Scientist: The target is CIC11C00000005368 from [Candida] intermedia, possibly just one domain of it: MGSLVELMADLAPIVSNSTLDSALIDQLEADLGTLPSQYIDLLKSANGQDITFGNFIHFKGLQPSCWASNYYDAFDEFYGLLSLRHEIEVCKEDLGTQWIPIGGSTGGNHICLCVKGPMTGQLWFWDHEQTPDFDVHKVESGMYLAADTLLDFVQKLEVNAIENENVRGVLSCELDF

How does this 79-residue minibinder sit on it? SPELGDEEKASLQRTLHEARRRIRAAAEQGYTSATLRVELANDSDPSSSVVIRYNVTVIQRGDGISIRFDRLRVRVRRR

Predicted structure:
């Protein structure tokens, strides 16, 4: 199997040319415990950098989410090591130590990786407006199963050319800094 | 969860994706917050629209950036 970044070649992934010190991955596992090997492979394949995309990307989840009853949710990026550290800290009160937010979806939502217990390796879509309710065995609410493994998730990513081409659409969008 | 229909959510997802790119670029220029107002066609009542507002916070620690969207309110605006 080629690297996870290579599997995404058709999505126009954008990864910085610079390489972060590999010791940062070692430190991450020293702090969090052993992480799923597919996720470590992803981090290494991107040299520890963020993976963003030149296209609008979506994935078909295994459960319908509060954002999409048709199972398709948007996906924006995988966090590189520095961004990941920030996201872990920001989300720690909601995600505890069982989950880490390894990727971003629209509106501040996350793709979360289970790192402890029987769900280890699964990816779940977290609507950040909901407080997740879970234990080591199951998720009761607030997150929706996206994929059984990171490899499965990566293989489900697709360019979403125009999801809204037949919708009346956005009448206005004002972003003020 | 919001009271938006599926097509309204799809339009919003694309808009938020584009907004995130602009916010990331602004964060690199030192901005730490933004406000976002999105107005969508109301699928259930064509004589009105749905207005969604967000406060956006950029958290920067070292070289990492975290962008948080806090949805404030969803309102129906009559035309």
């Amino acid at each position: 199997m080629g690297s996870l970044v290579e599997l995404m070649a058709d999505l126009a992934p954008i990864v910085s040319n610079s390489t972060l010190d590999s010791a940062l991955i070692d430190q991450l596992e020293a702090d969090l415990g052993t992480l799923p090997s597919q996720y470590i492979d992803l981090l290494k394949s991107a040299n520890g950098q963020d993976i963003t995309f030149g296209n609008f990307i979506h994935f078909k989840g295994l459960q319908p989410s509060c954002w999409a009853s048709n199972y398709y949710d948007a996906f924006d990026e995988f966090y590189g090591l520095l961004s990941l550290r920030h996201e872990i800290e920001v989300c720690k009160e909601d995600l505890g130590t069982q989950w880490i937010p390894i990727g971003g979806s629209t509106g501040g939502n996350h793709i979360c990786l289970c790192v402890k217990g029987p769900m280890t390796g699964q990816l779940w879509f977290w609507d950040h407006e909901q407080t997740p309710d879970f234990d080591v065995h199951k998720v009761e609410s607030g997150m929706y199963l996206a994929a059984d493994t990171l490899l499965d998730f990566v293989q489900k990513l697709e360019v979403n050319a125009i999801e809204n081409e037949n919708v009346r659409g956005v009448l206005s969008c004002e972003l003020d800094f | 969860s919001p009271e938006l229909g599926d097509e309204e959510k799809a339009s919003l997802q694309r808009t938020l994706h584009e907004a995130r790119r602009r916010i990331r670029a602004a964060a690199e220029q030192g901005y730490t917050s933004a406000t976002l107002r999105v107005e969508l066609a109301n699928d259930s009542d064509p004589s009105s629209s749905v207005v969604i507002r967000y406060n956006v916070t950029v958290i920067q620690r070292g070289d990492g950036i975290s962008i948080r969207f806090d949805r404030l309110r969803v309102r129906v605006r009559r035309r």

Colleague: Its helix lies across target Trp67, Phe56 and the acidic Asp76 and Glu77. Its first strand pairs with the target backbone from Gly169 to Asp176, while its other strands reach target His86, Glu87 and Glu129. These structures are models, so every effect on binding is a prediction, not a measurement.

Scientist: What happens to the binder with Glu7 to Ala, Gln13 to Asn and Glu39 to Lys?

Colleague: The mutant ranks far worse. Originally, Glu7 forms a salt bridge with target Arg168, Gln13 rests on target Trp67, and Glu39 pairs with target Leu171 and Ser172. The mutant has no reliable placement, so its contacts cannot tell us which mutation matters.

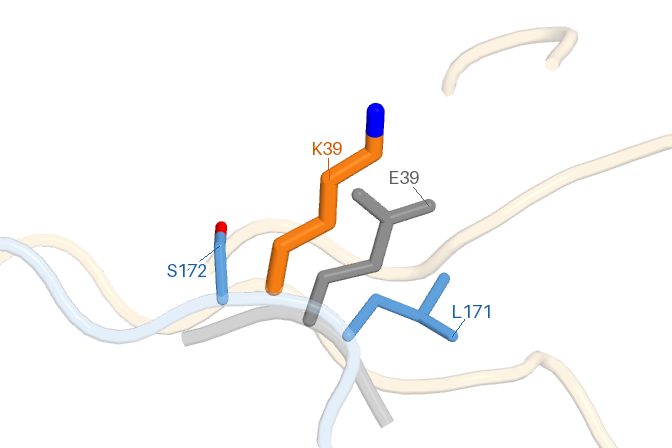
Binder Glu39 to Lys near target Leu171 and Ser172, with the old side chain gray, the new one orange and target residues blue. Here and below, any dashes link polar atoms that lie close in one sampled model; some don't hold up in repeat predictions, and the text doesn't count them.

Scientist: And Ser1 to Asp with Val38 to Gln?

Colleague: The predicted effect is strongly negative, again without a dependable pose. Ser1 only grazes target Cys66, and Val38 lies lightly against target Val170, Ser172 and Cys173. Valine suits strands, so replacing it might unsettle this one, but the contacts leave that open.

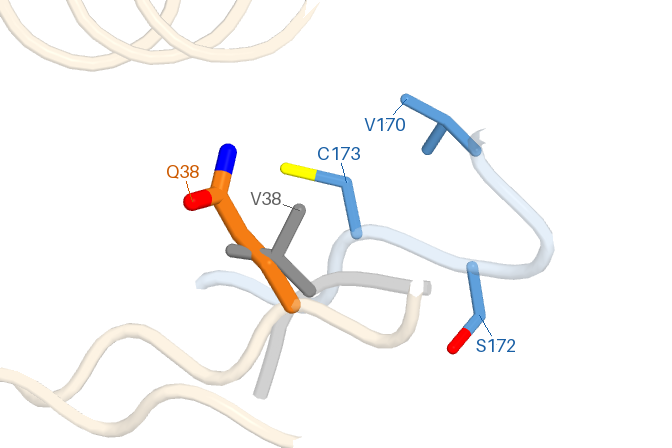
Binder Val38 to Gln beside target Val170, Ser172 and Cys173.

Scientist: What about Glu7 to Gln with Arg14 to Phe?

Colleague: That is predicted to stabilize the complex, and the mutant becomes the parent. Gln7 trades the salt bridge for hydrogen bonds to target Glu165 and Asn166. Phe14 keeps arginine's contact with target Phe56 and adds target Ile162, a nonpolar patch that plausibly suits an aromatic ring. Binder Ser11 also gains a hydrogen bond to the target Asn166 backbone. Neither mutation can take sole credit.

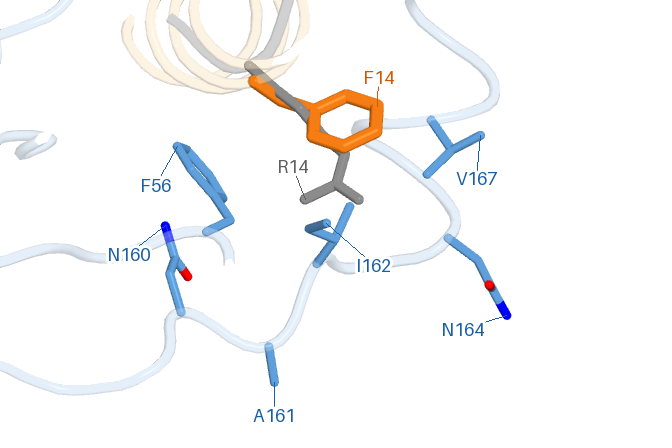
Binder Arg14 to Phe near target Phe56, Ile162 and Val167.

Scientist: Ser33 to Trp, Gly64 to Met and Arg71 to His?

Colleague: Predicted affinity is much lower. Trp33, like serine, hardly reaches target Phe177. Met64 packs against target Asp50 and Leu82 but lacks glycine's backbone hydrogen bond to target His86. His71 keeps only a hydrogen bond and packing where arginine has a salt bridge to target Glu129. Either polar loss could contribute.

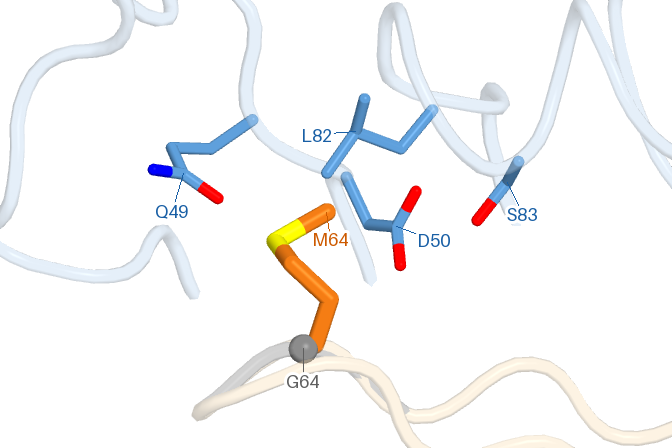
Binder Gly64 to Met near target Asp50, Leu82 and Ser83, with the old binder laid onto the new pose.

Scientist: How does Arg22 to Phe do alone?

Colleague: It is computed to be unfavorable. Arg22 lies against target Leu175, whereas the ring only brushes Leu175 and Phe177. Binder His17 also loses its hydrogen bond to target Asp76. Arginine's flexible chain seems to fit here better, despite the nonpolar neighbors.

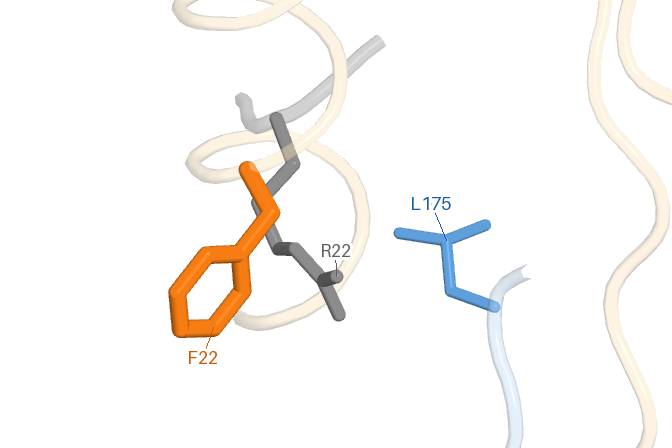
Binder Arg22 to Phe beside target Leu175.

Scientist: Take Asp6 to Pro, Arg20 to Leu and Leu40 to Met.

Colleague: Together they are predicted to destabilize the complex greatly. Pro6 gives up the hydrogen bond to target Ser69. Leu20 still touches target Asp76 but cannot form arginine's salt bridges to Asp76 and Glu77. Met40 retains leucine's contact with target Val170. Leaving the acidic pair without a partner is a plausible cost, though not an isolated one.

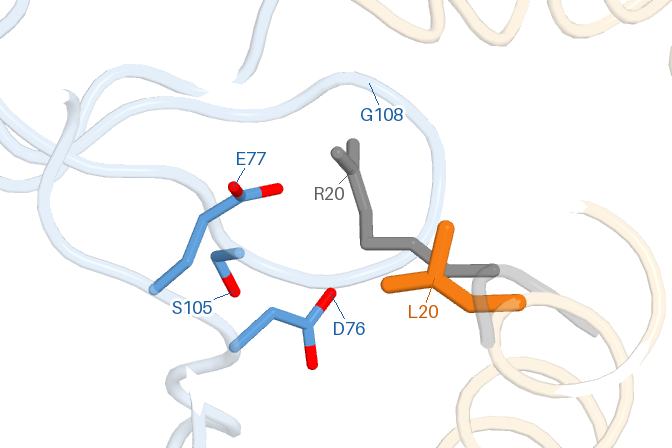
Binder Arg20 to Leu near target Asp76 and Glu77.

Scientist: What does Ile65 to Gly do?

Colleague: The predicted effect is neutral, so the parent stays. Both residues bond to target Ser83 through their backbone, which may be why the side chain is dispensable.

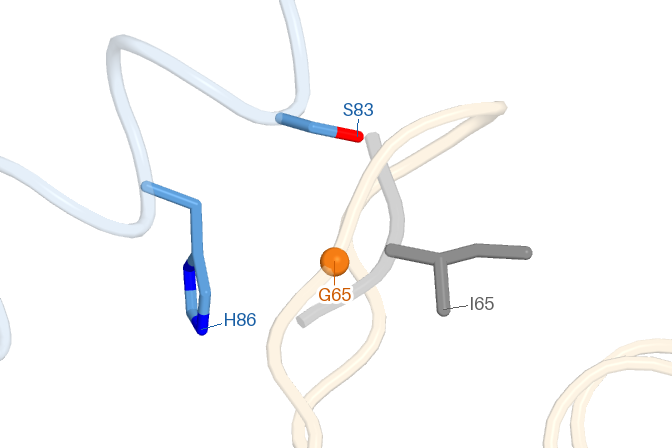
Binder Ile65 to Gly near target Ser83 and His86.

Scientist: And Phe14 to Ile with Arg37 to Lys?

Colleague: The mutant ranks about level and is not kept. Ile14 still covers target Phe56 and Ile162 and adds Asn166, suggesting that a ring is not essential. Lys37 preserves backbone pairing with target Glu174 but loses arginine's salt bridge to it and the hydrogen bond to target Ser172. The two effects could offset each other.

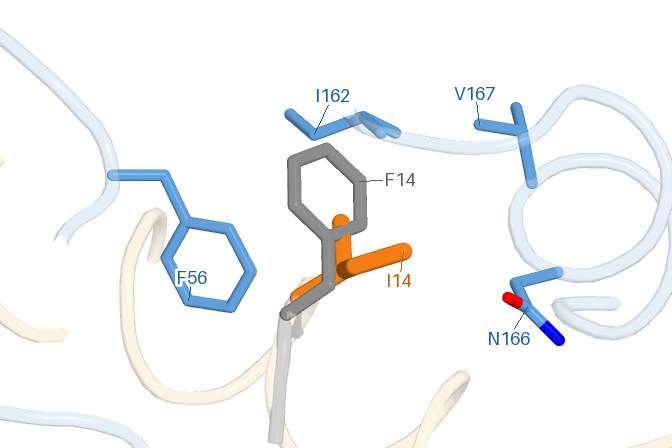
Binder Phe14 to Ile near target Phe56, Ile162 and Asn166.

Scientist: Ala34 to Glu, Leu40 to Phe and Phe69 to Tyr?

Colleague: These are computed to be highly unfavorable. Glu34 loses alanine's packing on target Phe177 and sits near target Asp176, where like charges may repel. Binder Ile23 loses Phe177 too. Phe40 stays on target Val170, while Tyr69 extends from target Gly107 to Gly108 but drops a backbone hydrogen bond to target His128. The blame cannot be divided.

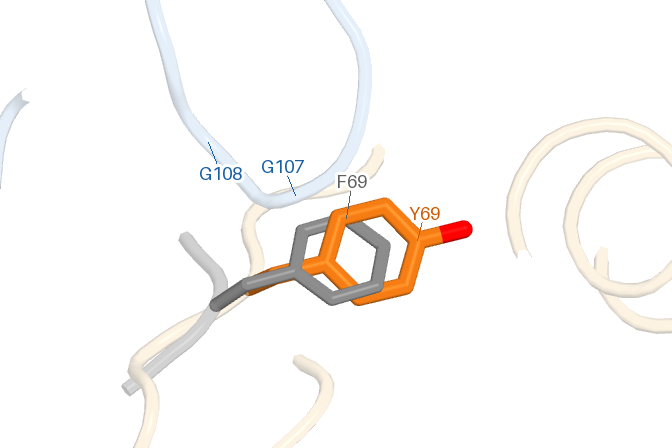
Binder Phe69 to Tyr beside target Gly107 and Gly108.

Scientist: What comes of Arg61 to Asn?

Colleague: Predicted affinity is higher, making this the new parent. Arg61 contacts target His86, with a hydrogen bond from its backbone. Asn61 nestles against target Leu82, Ser83 and His86 and hydrogen-bonds to Ser83. Nearby, binder Asp63 gains hydrogen bonds to target Ser18 and Gln49. The shorter polar side chain may let this region settle more snugly.

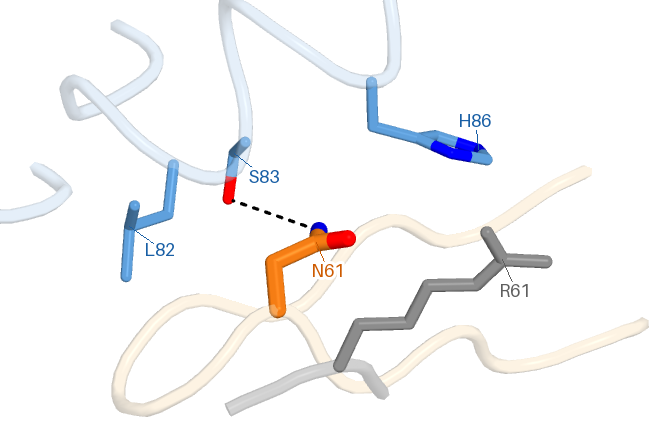
Binder Arg61 to Asn near target Leu82, Ser83 and His86, with the old binder laid onto the new pose.

Scientist: How about Thr15 to Ala, Arg20 to Lys and Asp63 to Leu?

Colleague: The predicted effect is positive, and all three carry forward. Ala15 packs on target Val170, where threonine meets Cys173. Lys20 keeps both salt bridges to target Asp76 and Glu77 and adds a hydrogen bond to the target Ser105 backbone. Leu63 surrenders aspartate's new hydrogen bonds and makes only glancing contacts, so those bonds appear dispensable. Lysine's extra bond may help, but no mutant tests it alone.

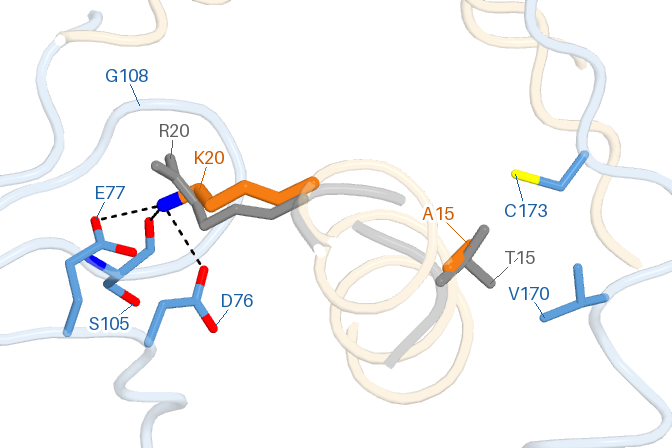
Binder Arg20 to Lys and Thr15 to Ala near target Asp76, Glu77, Ser105, Val170 and Cys173.

Scientist: Lys9 to Arg with Glu39 to Tyr?

Colleague: This mutant ranks worse. Arg9 stays on target Trp67 but loses lysine's hydrogen bond to the target Cys66 backbone. Tyr39 keeps the strand pairing, yet its packing shifts from target Leu171 to Ser172 and Glu174. Binder Arg37 loses its bond to Ser172, and binder Arg24 its salt bridge to target Asp50. These losses may add up.

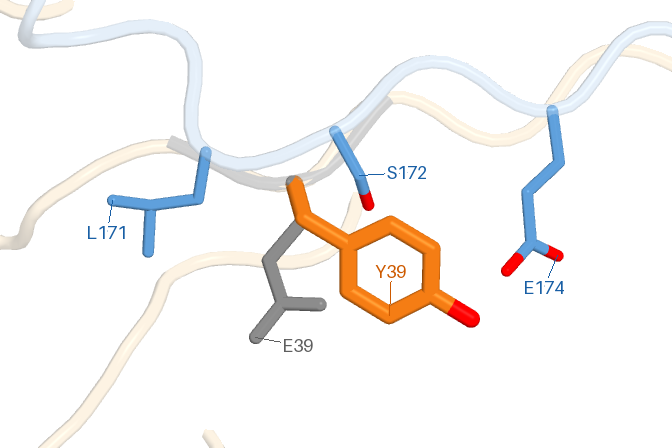
Binder Glu39 to Tyr near target Leu171, Ser172 and Glu174.

Scientist: Consider Ala15 to Lys, Arg22 to Tyr and Leu40 to Phe.

Colleague: Predicted affinity is lower. Lys15 moves from target Val170 to Cys173, while Tyr22 and Phe40 keep their respective contacts with target Leu175 and Val170. Binder Ala41 no longer packs on target Gly169, and binder Arg24 loses its bridge to target Asp50. Added bulk near the paired strands is one possible cause.

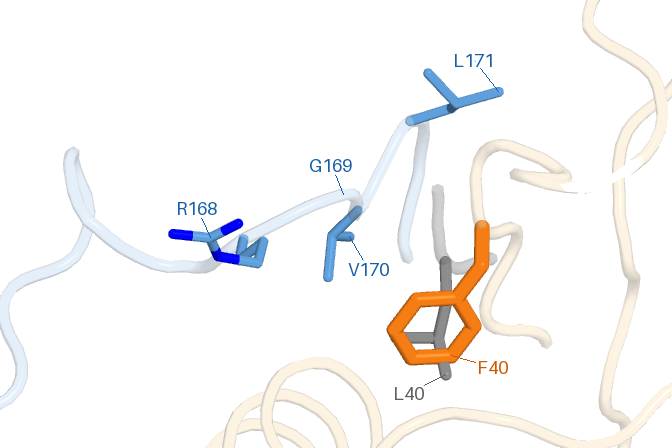
Binder Leu40 to Phe near target Gly169, Val170 and Leu171.

Scientist: And Ala15 to Trp with Tyr31 to Arg?

Colleague: The pair is computed to be very unfavorable. Trp15 touches target Cys173 as well as Val170, but binder Ala41 loses its packing on target Leu171, hinting at crowding. Arg31 still meets target Phe177, though without tyrosine's aromatic ring. Either mutation could be responsible.

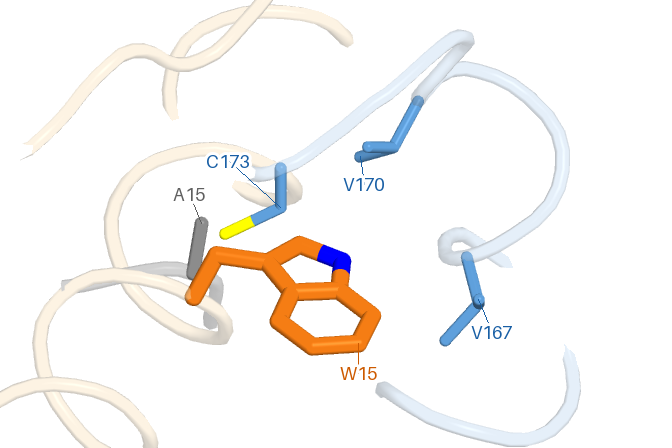
Binder Ala15 to Trp near target Val167, Val170 and Cys173.

Scientist: What about Arg79 to Leu?

Colleague: It is predicted to destabilize the complex. Arg79 rests on target Leu171, while leucine finds no lasting contact, perhaps because it is too short. The links from binder Arg24 to target Asp50 and binder Ile65 to target Ser83 also disappear.

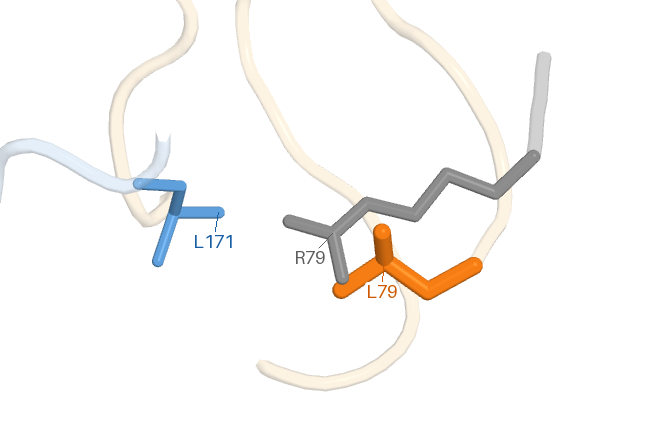
Binder Arg79 to Leu near target Leu171.

Scientist: Which design comes out best overall?

Colleague: The one carrying Glu7 to Gln, Arg14 to Phe, Thr15 to Ala, Arg20 to Lys, Arg61 to Asn and Asp63 to Leu. It ranks far better than the start, with a confidently predicted interface: SPELGDQEKASLQFALHEAKRRIRAAAEQGYTSATLRVELANDSDPSSSVVIRYNVTVIQNGLGISIRFDRLRVRVRRR

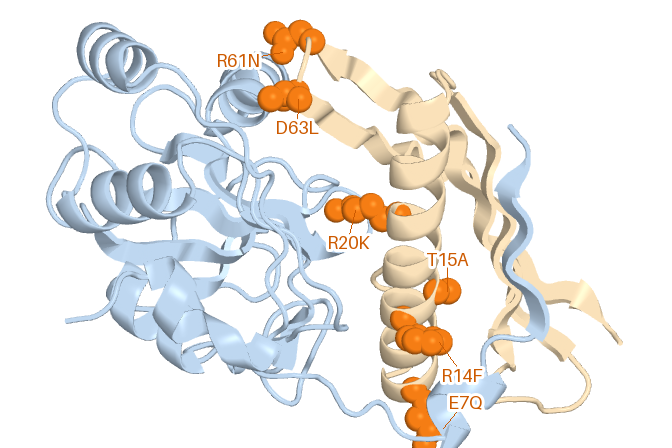
The whole final complex, with the target pale blue, the binder pale orange and side chains that differ from the start as orange spheres.

Scientist: So what does this target want from a binder?

Colleague: The predictions favor backbone pairing through binder residues 35, 37, 39 and 41, with Leu36 and Leu40 against target Leu175 and Val170, and Ile23, Tyr31 and Ala34 around target Phe177. On the helix, they favor Lys9 at target Trp67, a hydrophobic residue 14 over target Phe56 and Ile162, a small residue 15, and a positive residue 20 facing target Asp76 and Glu77. Elsewhere, they favor a short polar residue 61 beside target His86 and Arg71 at target Glu129.

Single mutations argue against phenylalanine at 22 and leucine at 79, where arginine ranks better. Less certainly, since the evidence comes from combined mutations, the predictions disfavor bulk at 15 or 40, an acid at 34, and losing the charge at 20 or 71.